A two-helix minibinder for the nucleoid-associated protein HG66A1_27360

A helical surface rich in methionine, leucine and phenylalanine poses a problem of fit: its nonpolar side chains offer plenty to bury but few directional interactions to hold a partner in register. This site on the nucleoid-associated protein HG66A1_27360, from Planctomycetota, is such a surface, interspersed with glutamines. All structures and binding changes described here are computational predictions, not experimental observations.

Target sequence: MFKGLGNLAGMMKQFSEMQGRMQEMQDKLAKLKFEGAAGGGMVTVEANGQQKILGVTIDPTLMESGDKEMLEDLVTAATNAALDKAREGAAEEMAQITGGLNIPGLDEALSKFNPNS

Starting binder: SELRRALRRVEAFRRLVARLLAEVEASGDRSPASRRAIRDYREMIRFLRRIEREVREWIAIVDPS

Folding the sequences together gives this model.
């Protein structure tokens, strides 16, 4: 009976706790909202922390102008701005759980089970 | 990144459990203790694969390369 195997249940518990922290973070990200804008606010786009576009708002004066190319350009710019902010926000939330992704004793357990590898 | 390091650690642990499973299966031991170990190792592997999938999804969001 390997003594390194005696800590297997303890490690599975830590992996389960890590999975729980990741699920809580995904739930938080879904609720966080980020806004991108272009054309001085004539187009705004909202995204959540999971990179989902929630809506696009276009100023009526832009629609009335009939300038299709400007509309397409501003929607593209506002969308990218929203997604950039969402990515940055997700990264900030991820930094809060960095320590929670450690699995104490994993390297030691692997060494004891397979010391020559 | 922290996420990529975590992924490597989960993968290493899953491979360890997979090796333990293979050793019990190769032993031919059919005792109740061995059958329980096989069941437990398989459940652990399934759980760890789910964690790997979740970590990869996070990497795609915050650390695409």
């Amino acid at each position: 009976m390997f003594k390194g195997l005696g800590n297997l249940a303890g490690m599975m518990k830590q992996f389960s706790e890590m999975q729980g922290r990741m699920q809580e973070m995904q739930d938080k990200l879904a609720k966080l909202k980020f806004e991108g804008a272009a054309g001085g606010g004539m187009v705004t786009v909202e995204a959540n922390g999971q990179q989902k576009i929630l809506g696009v708002t276009i100023d009526p004066t832009l629609m009335e102008s009939g300038d299709k190319e400007m509309l397409e350009d501003l929607v593209t710019a506002a969308t990218n701005a929203a997604l950039d902010k969402a990515r940055e926000g997700a990264a900030e939330e991820m930094a809060q759980i960095t320590g929670g992704l450690n699995i104490p004793g994993l390297d030691e357990a692997l060494s004891k089970f397979n010391p020559n590898s | 990144s922290e996420l990529r390091r975590a992924l490597r650690r989960v993968e290493a642990f899953r491979r360890l459990v997979a090796r333990l499973l293979a050793e019990v299966e190769a032993s031919g031991d059919r005792s109740p203790a061995s059958r329980r170990a096989i069941r437990d190792y398989r459940e652990m592997i399934r759980f760890l694969r789910r964690i790997e999938r979740e970590v990869r999804e996070w990497i795609a969001i915050v650390d695409p390369s």

The binder's first helix lay mainly against the target's T98 to N114 stretch. Its second followed the target helix from L8 to L29 and reached A90 and A91. Each mutant was compared with the parent, meaning the best design at that point.

The first mutant combined R9K and W58Y, and predicted binding was weaker. Binder R9 had touched target L106 and formed a salt bridge with D107, while W58 had lain against target M25, Q26, L29 and M94. Lysine keeps the charge and tyrosine an aromatic ring, but both offer less surface. The mutant could not be placed reliably, and neither mutation can be singled out.

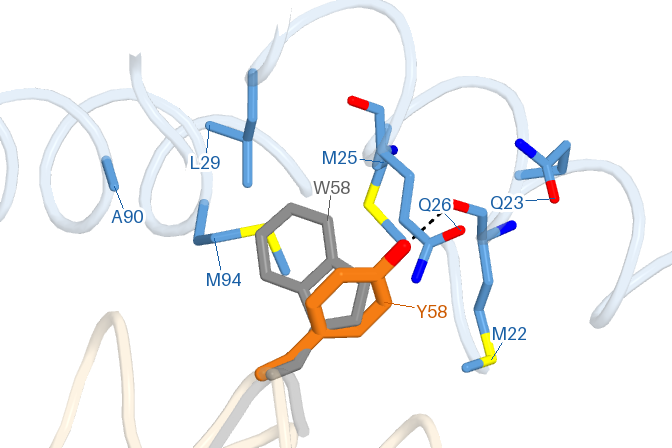
W58Y near target M25, Q26, L29 and M94, with the old side chain gray, the new one orange and target residues blue. The close-ups each come from a single predicted structure, whose polar contacts are dashed; the text counts only contacts that most of the models share.

E23L with V62L was far less likely to bind, by the model. Binder E23 had made no consistent contact, whereas V62 had met target A90 and A91. Leucine may fit poorly against those alanines, but without a dependable structure, a cost from E23L is also possible.

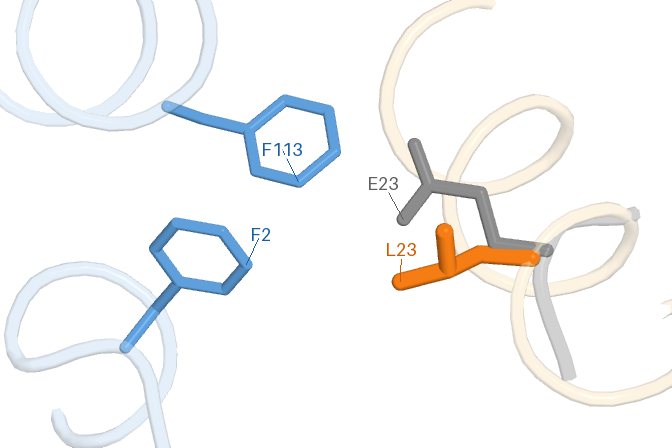
E23L, laid onto the parent's pose, near target F2 and F113.

Predicted binding was also far weaker for R19P with L48K, whose placement was uncertain. Binder R19 had touched target F113 and hydrogen-bonded to N114, and L48 had met target M12 and F15. Proline within a helix and charge against a nonpolar patch could each be damaging.

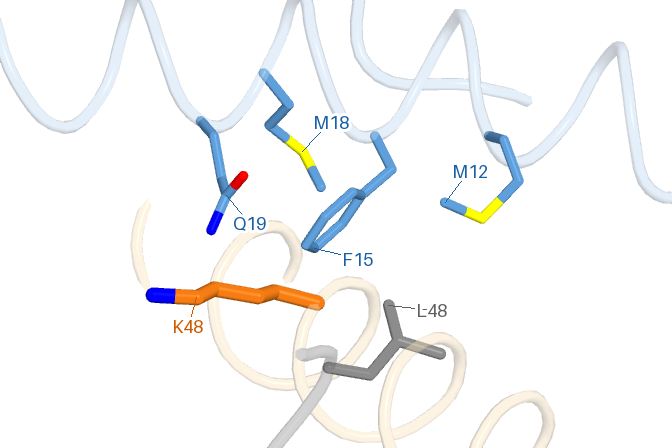
L48K beside target M12, F15, M18 and Q19.

L48Y alone made predicted binding far weaker. No trustworthy complex emerged, but the space beside target M12 and F15 probably suits leucine better than a bulky ring bearing a hydroxyl.

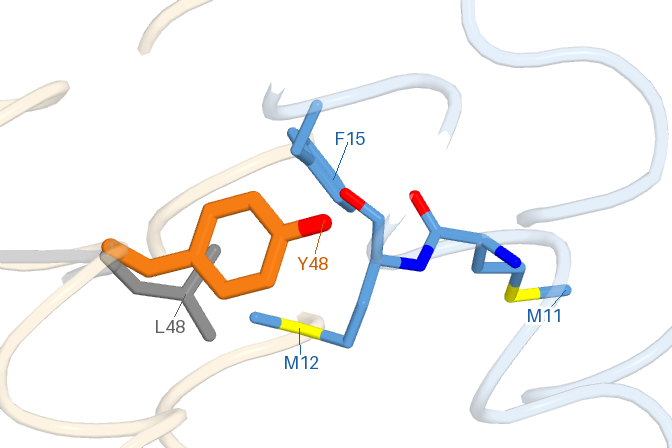
L48Y, laid onto the parent's pose, beside target M11, M12 and F15.

R5E with L16A left predicted binding about the same, and the parent was kept. Binder position 5 had no steady contact with either charge. Alanine at 16 gave up target L110 but still reached F113, suggesting that the full leucine was dispensable.

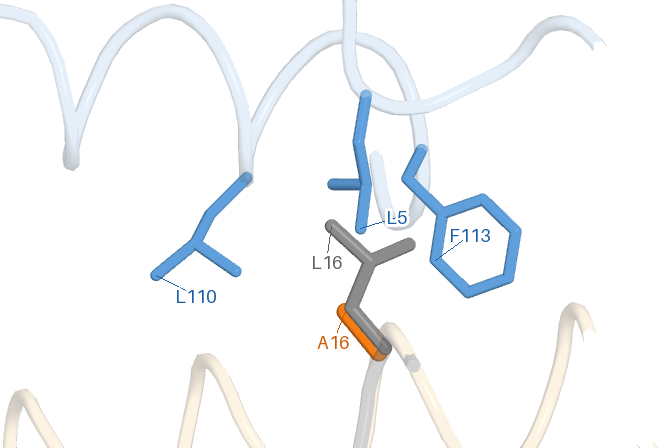
L16A with target L5, L110 and F113.

L16F with E57I was less likely to bind, by the model, and had no convincing bound arrangement. Binder E57 had not engaged the target steadily. A ring at 16 might crowd target L110 and F113, where alanine had been tolerated, though the two mutations were not separated.

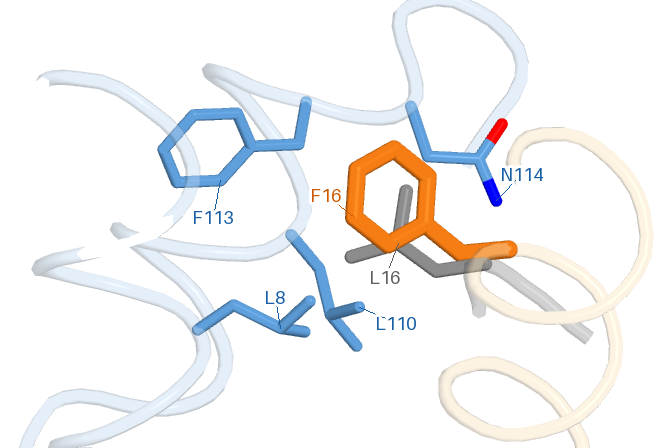
L16F with target L8, L110, F113 and N114.

V10I made little difference to predicted binding and was not retained. Isoleucine kept target F15 and added M18, and binder V24 picked up target F2. Meanwhile binder L48 lost target M12 and binder W58 lost target L29, so gains and losses may have cancelled.

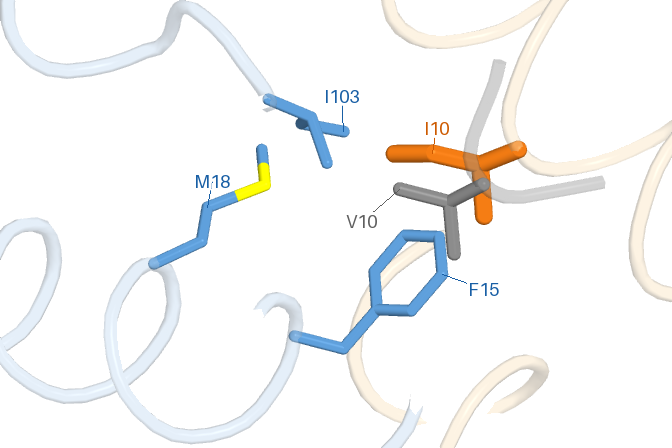
V10I beside target F15, M18 and I103.

E43R with V55L strengthened predicted binding, and this mutant became the parent. Binder position 43 made no steady contact before or after, and leucine at 55 met target M22 just as valine had. Binder W58 lost target L29, and V62 lost target A90. Leucine's longer reach or greater helix propensity might help, but the contacts do not explain the gain.

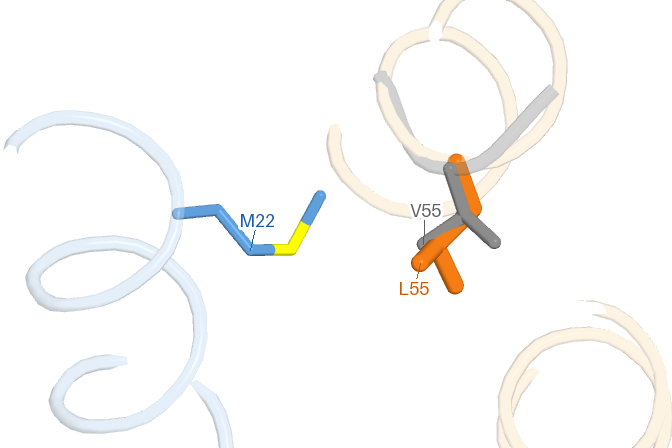
V55L against target M22.

With M44L and E54P, predicted binding was essentially unchanged, so the parent stayed. Binder position 44 traded target L8 and M12 for F15, and position 54 traded a hydrogen bond to target Q19 for contact with M22. Among other shifts, binder R9 gained a hydrogen bond to target N102. Such rearrangement may have offset the usual cost of a helical proline.

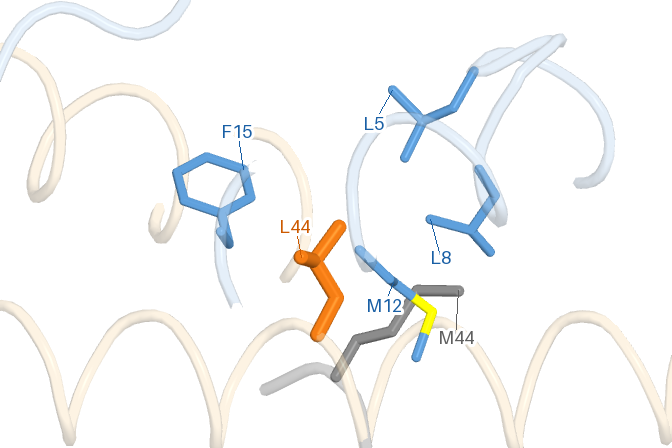
M44L among target L5, L8, M12 and F15.

S34A with F47I was more likely to bind, by the model, and both mutations were carried forward. Isoleucine kept target M12 and F15 but released S16, while position 34 remained without a steady partner. Binder R9 shifted from target L106 to L101, hydrogen-bonding to its backbone. A compact residue at 47 may let the helices settle differently, or alanine may stabilize the second helix.

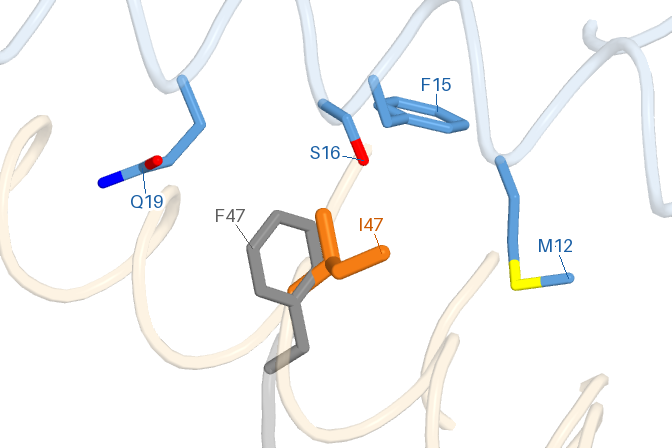
F47I beside target M12, F15, S16 and Q19.

L20F left predicted binding much as it was and was set aside. The ring kept target L5 and added F113, while binder L3 moved from target M94 to T98. The added aromatic contact brought no evident benefit.

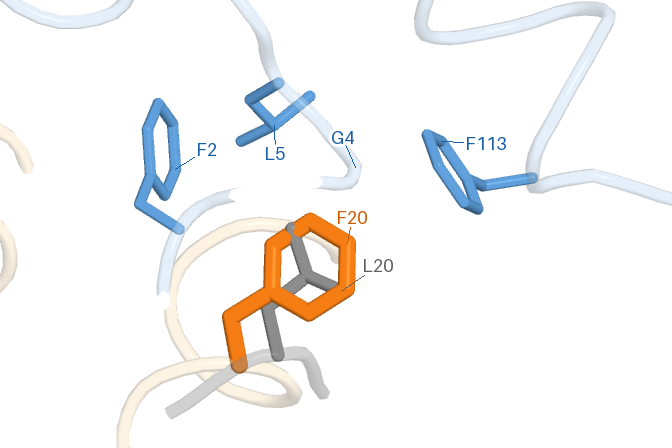
L20F near target F2, L5 and F113.

For F13V with L48K, predicted binding was far weaker, and the complex could not be modelled with confidence. Binder F13 had bridged target L5, M11, F15 and L106, and L48 had also touched target F15. Shrinking one and charging the other probably disrupted this nonpolar cluster. Both mutants containing L48K fared badly, although neither isolated it.

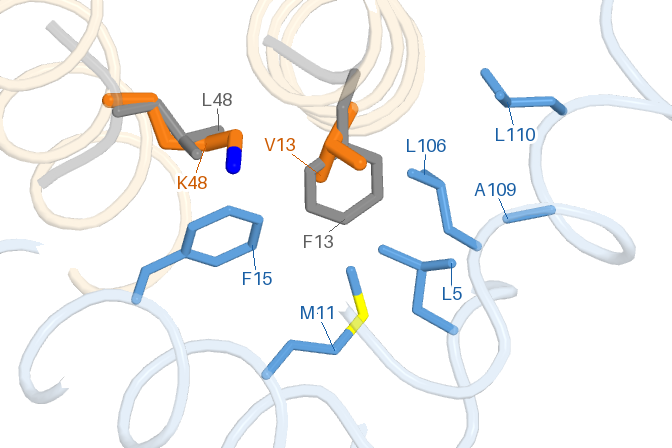
F13V and L48K with target L5, M11, F15 and L106.

E2Y with F13I weakened predicted binding. Tyrosine kept target A95 and exchanged a backbone hydrogen bond to G100 for one to A91. Isoleucine at 13 touched target L106 and L110 but lost L5, M11 and F15. That broken bridge between two target segments seems the likelier cause.

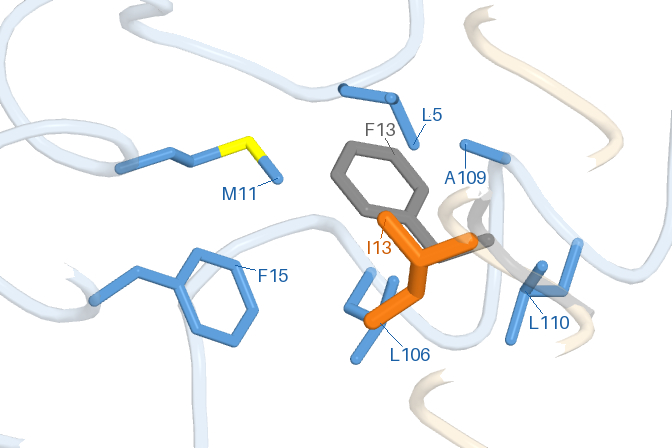
F13I among target L5, M11, F15, L106 and L110.

E54Y alone gave stronger predicted binding and supplied the next parent. The glutamate had by now been touching only target M22, whereas tyrosine spanned M22, Q23 and Q26. Binder E57 and W58 also both gained hydrogen bonds to target Q26. A broad ring with a polar tip plausibly suits this mixture of methionine and glutamine.

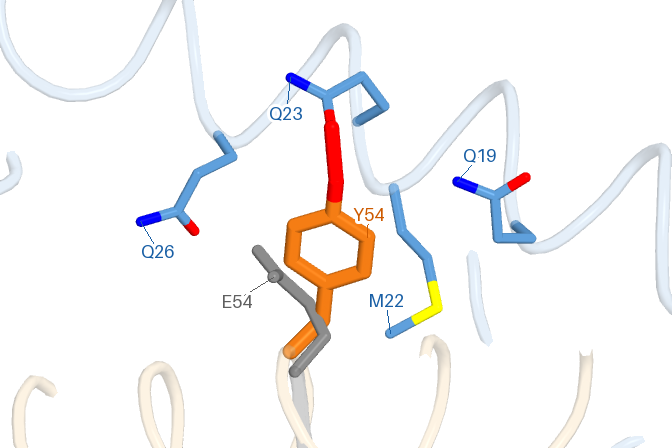
E54Y beside target Q19, M22, Q23 and Q26.

By the model, F13L with V62M was less likely to bind. Leucine kept target M11, F15 and L106 but lost L5, and methionine kept target A91 and M94 but lost R87 and A90. Both replacements are nonpolar, which points to shape as the problem at one or both positions.

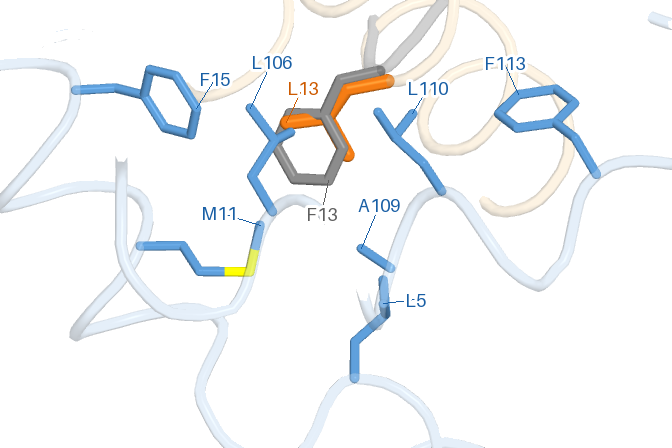
F13L among target L5, M11, F15 and L106.

Predicted binding was weaker with V62Y. Tyrosine reached target L29 and G49, hydrogen-bonding to the G49 backbone, but left A91. Elsewhere binder A6 lost target L101, and E57 lost its hydrogen bond to target Q26. Accommodating the ring may have disturbed the wider interface.

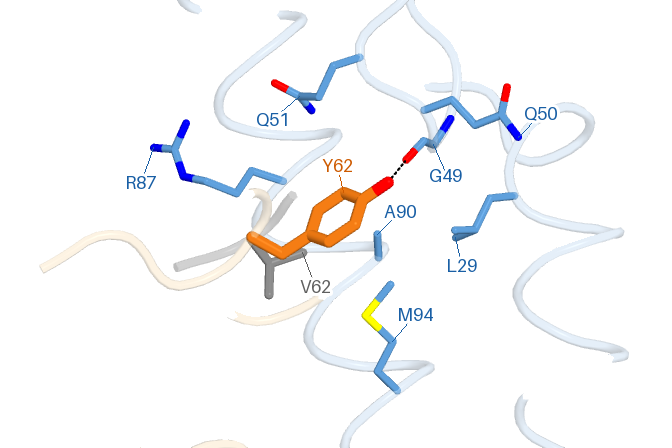
V62Y near target L29, G49, R87, A90 and M94.

I47Y made the design far less likely to bind, by the model. Tyrosine retained target S16 but lost M12 and F15, while binder L3 lost target M94 and binder A6 and R9 lost target L101. Together with the F47I mutant, this suggests that position 47 prefers a compact aliphatic side chain to a ring.

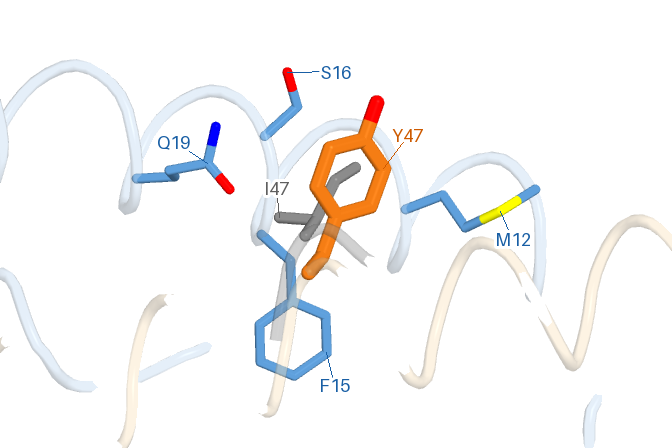
I47Y beside target M12, F15, S16 and Q19.

The best design in the series was the E54Y mutant, which also carried S34A, E43R, F47I and V55L. Its predicted binding was far stronger than that of the starting binder, and its interface was modelled with confidence.

Final binder: SELRRALRRVEAFRRLVARLLAEVEASGDRSPAARRAIRDYRRMIRILRRIERYLREWIAIVDPS

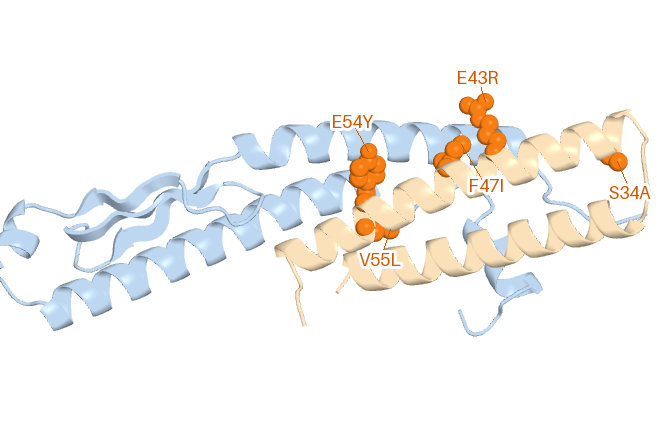
The final complex, with the target pale blue, the binder pale orange and side chains that differ from the start as orange spheres.

The predictions favor a closely fitted nonpolar core around target M11, M12 and F15, supplied by binder F13, M44, I47, L48 and I51. Phenylalanine appears best at 13, where it bridges two target segments, and aliphatic side chains at 47 and 48. Around target M22 and Q26, they favor the binder's aromatic Y54 and W58, flanked by L55 and a hydrogen-bonding E57. A small valine suits binder position 62 against target A90 and A91, and binder R9 provides a salt bridge to target D107. Several of these preferences rest on paired mutations, and I51 on its contacts alone.

The predictions argue against tyrosine at binder positions 47, 48 and 62, and probably against charge at 48, smaller residues at 13 and longer ones at 62. Extra bulk at 10 or 20 brought no clear gain, so a new contact is worth judging by what it does to the rest of the interface.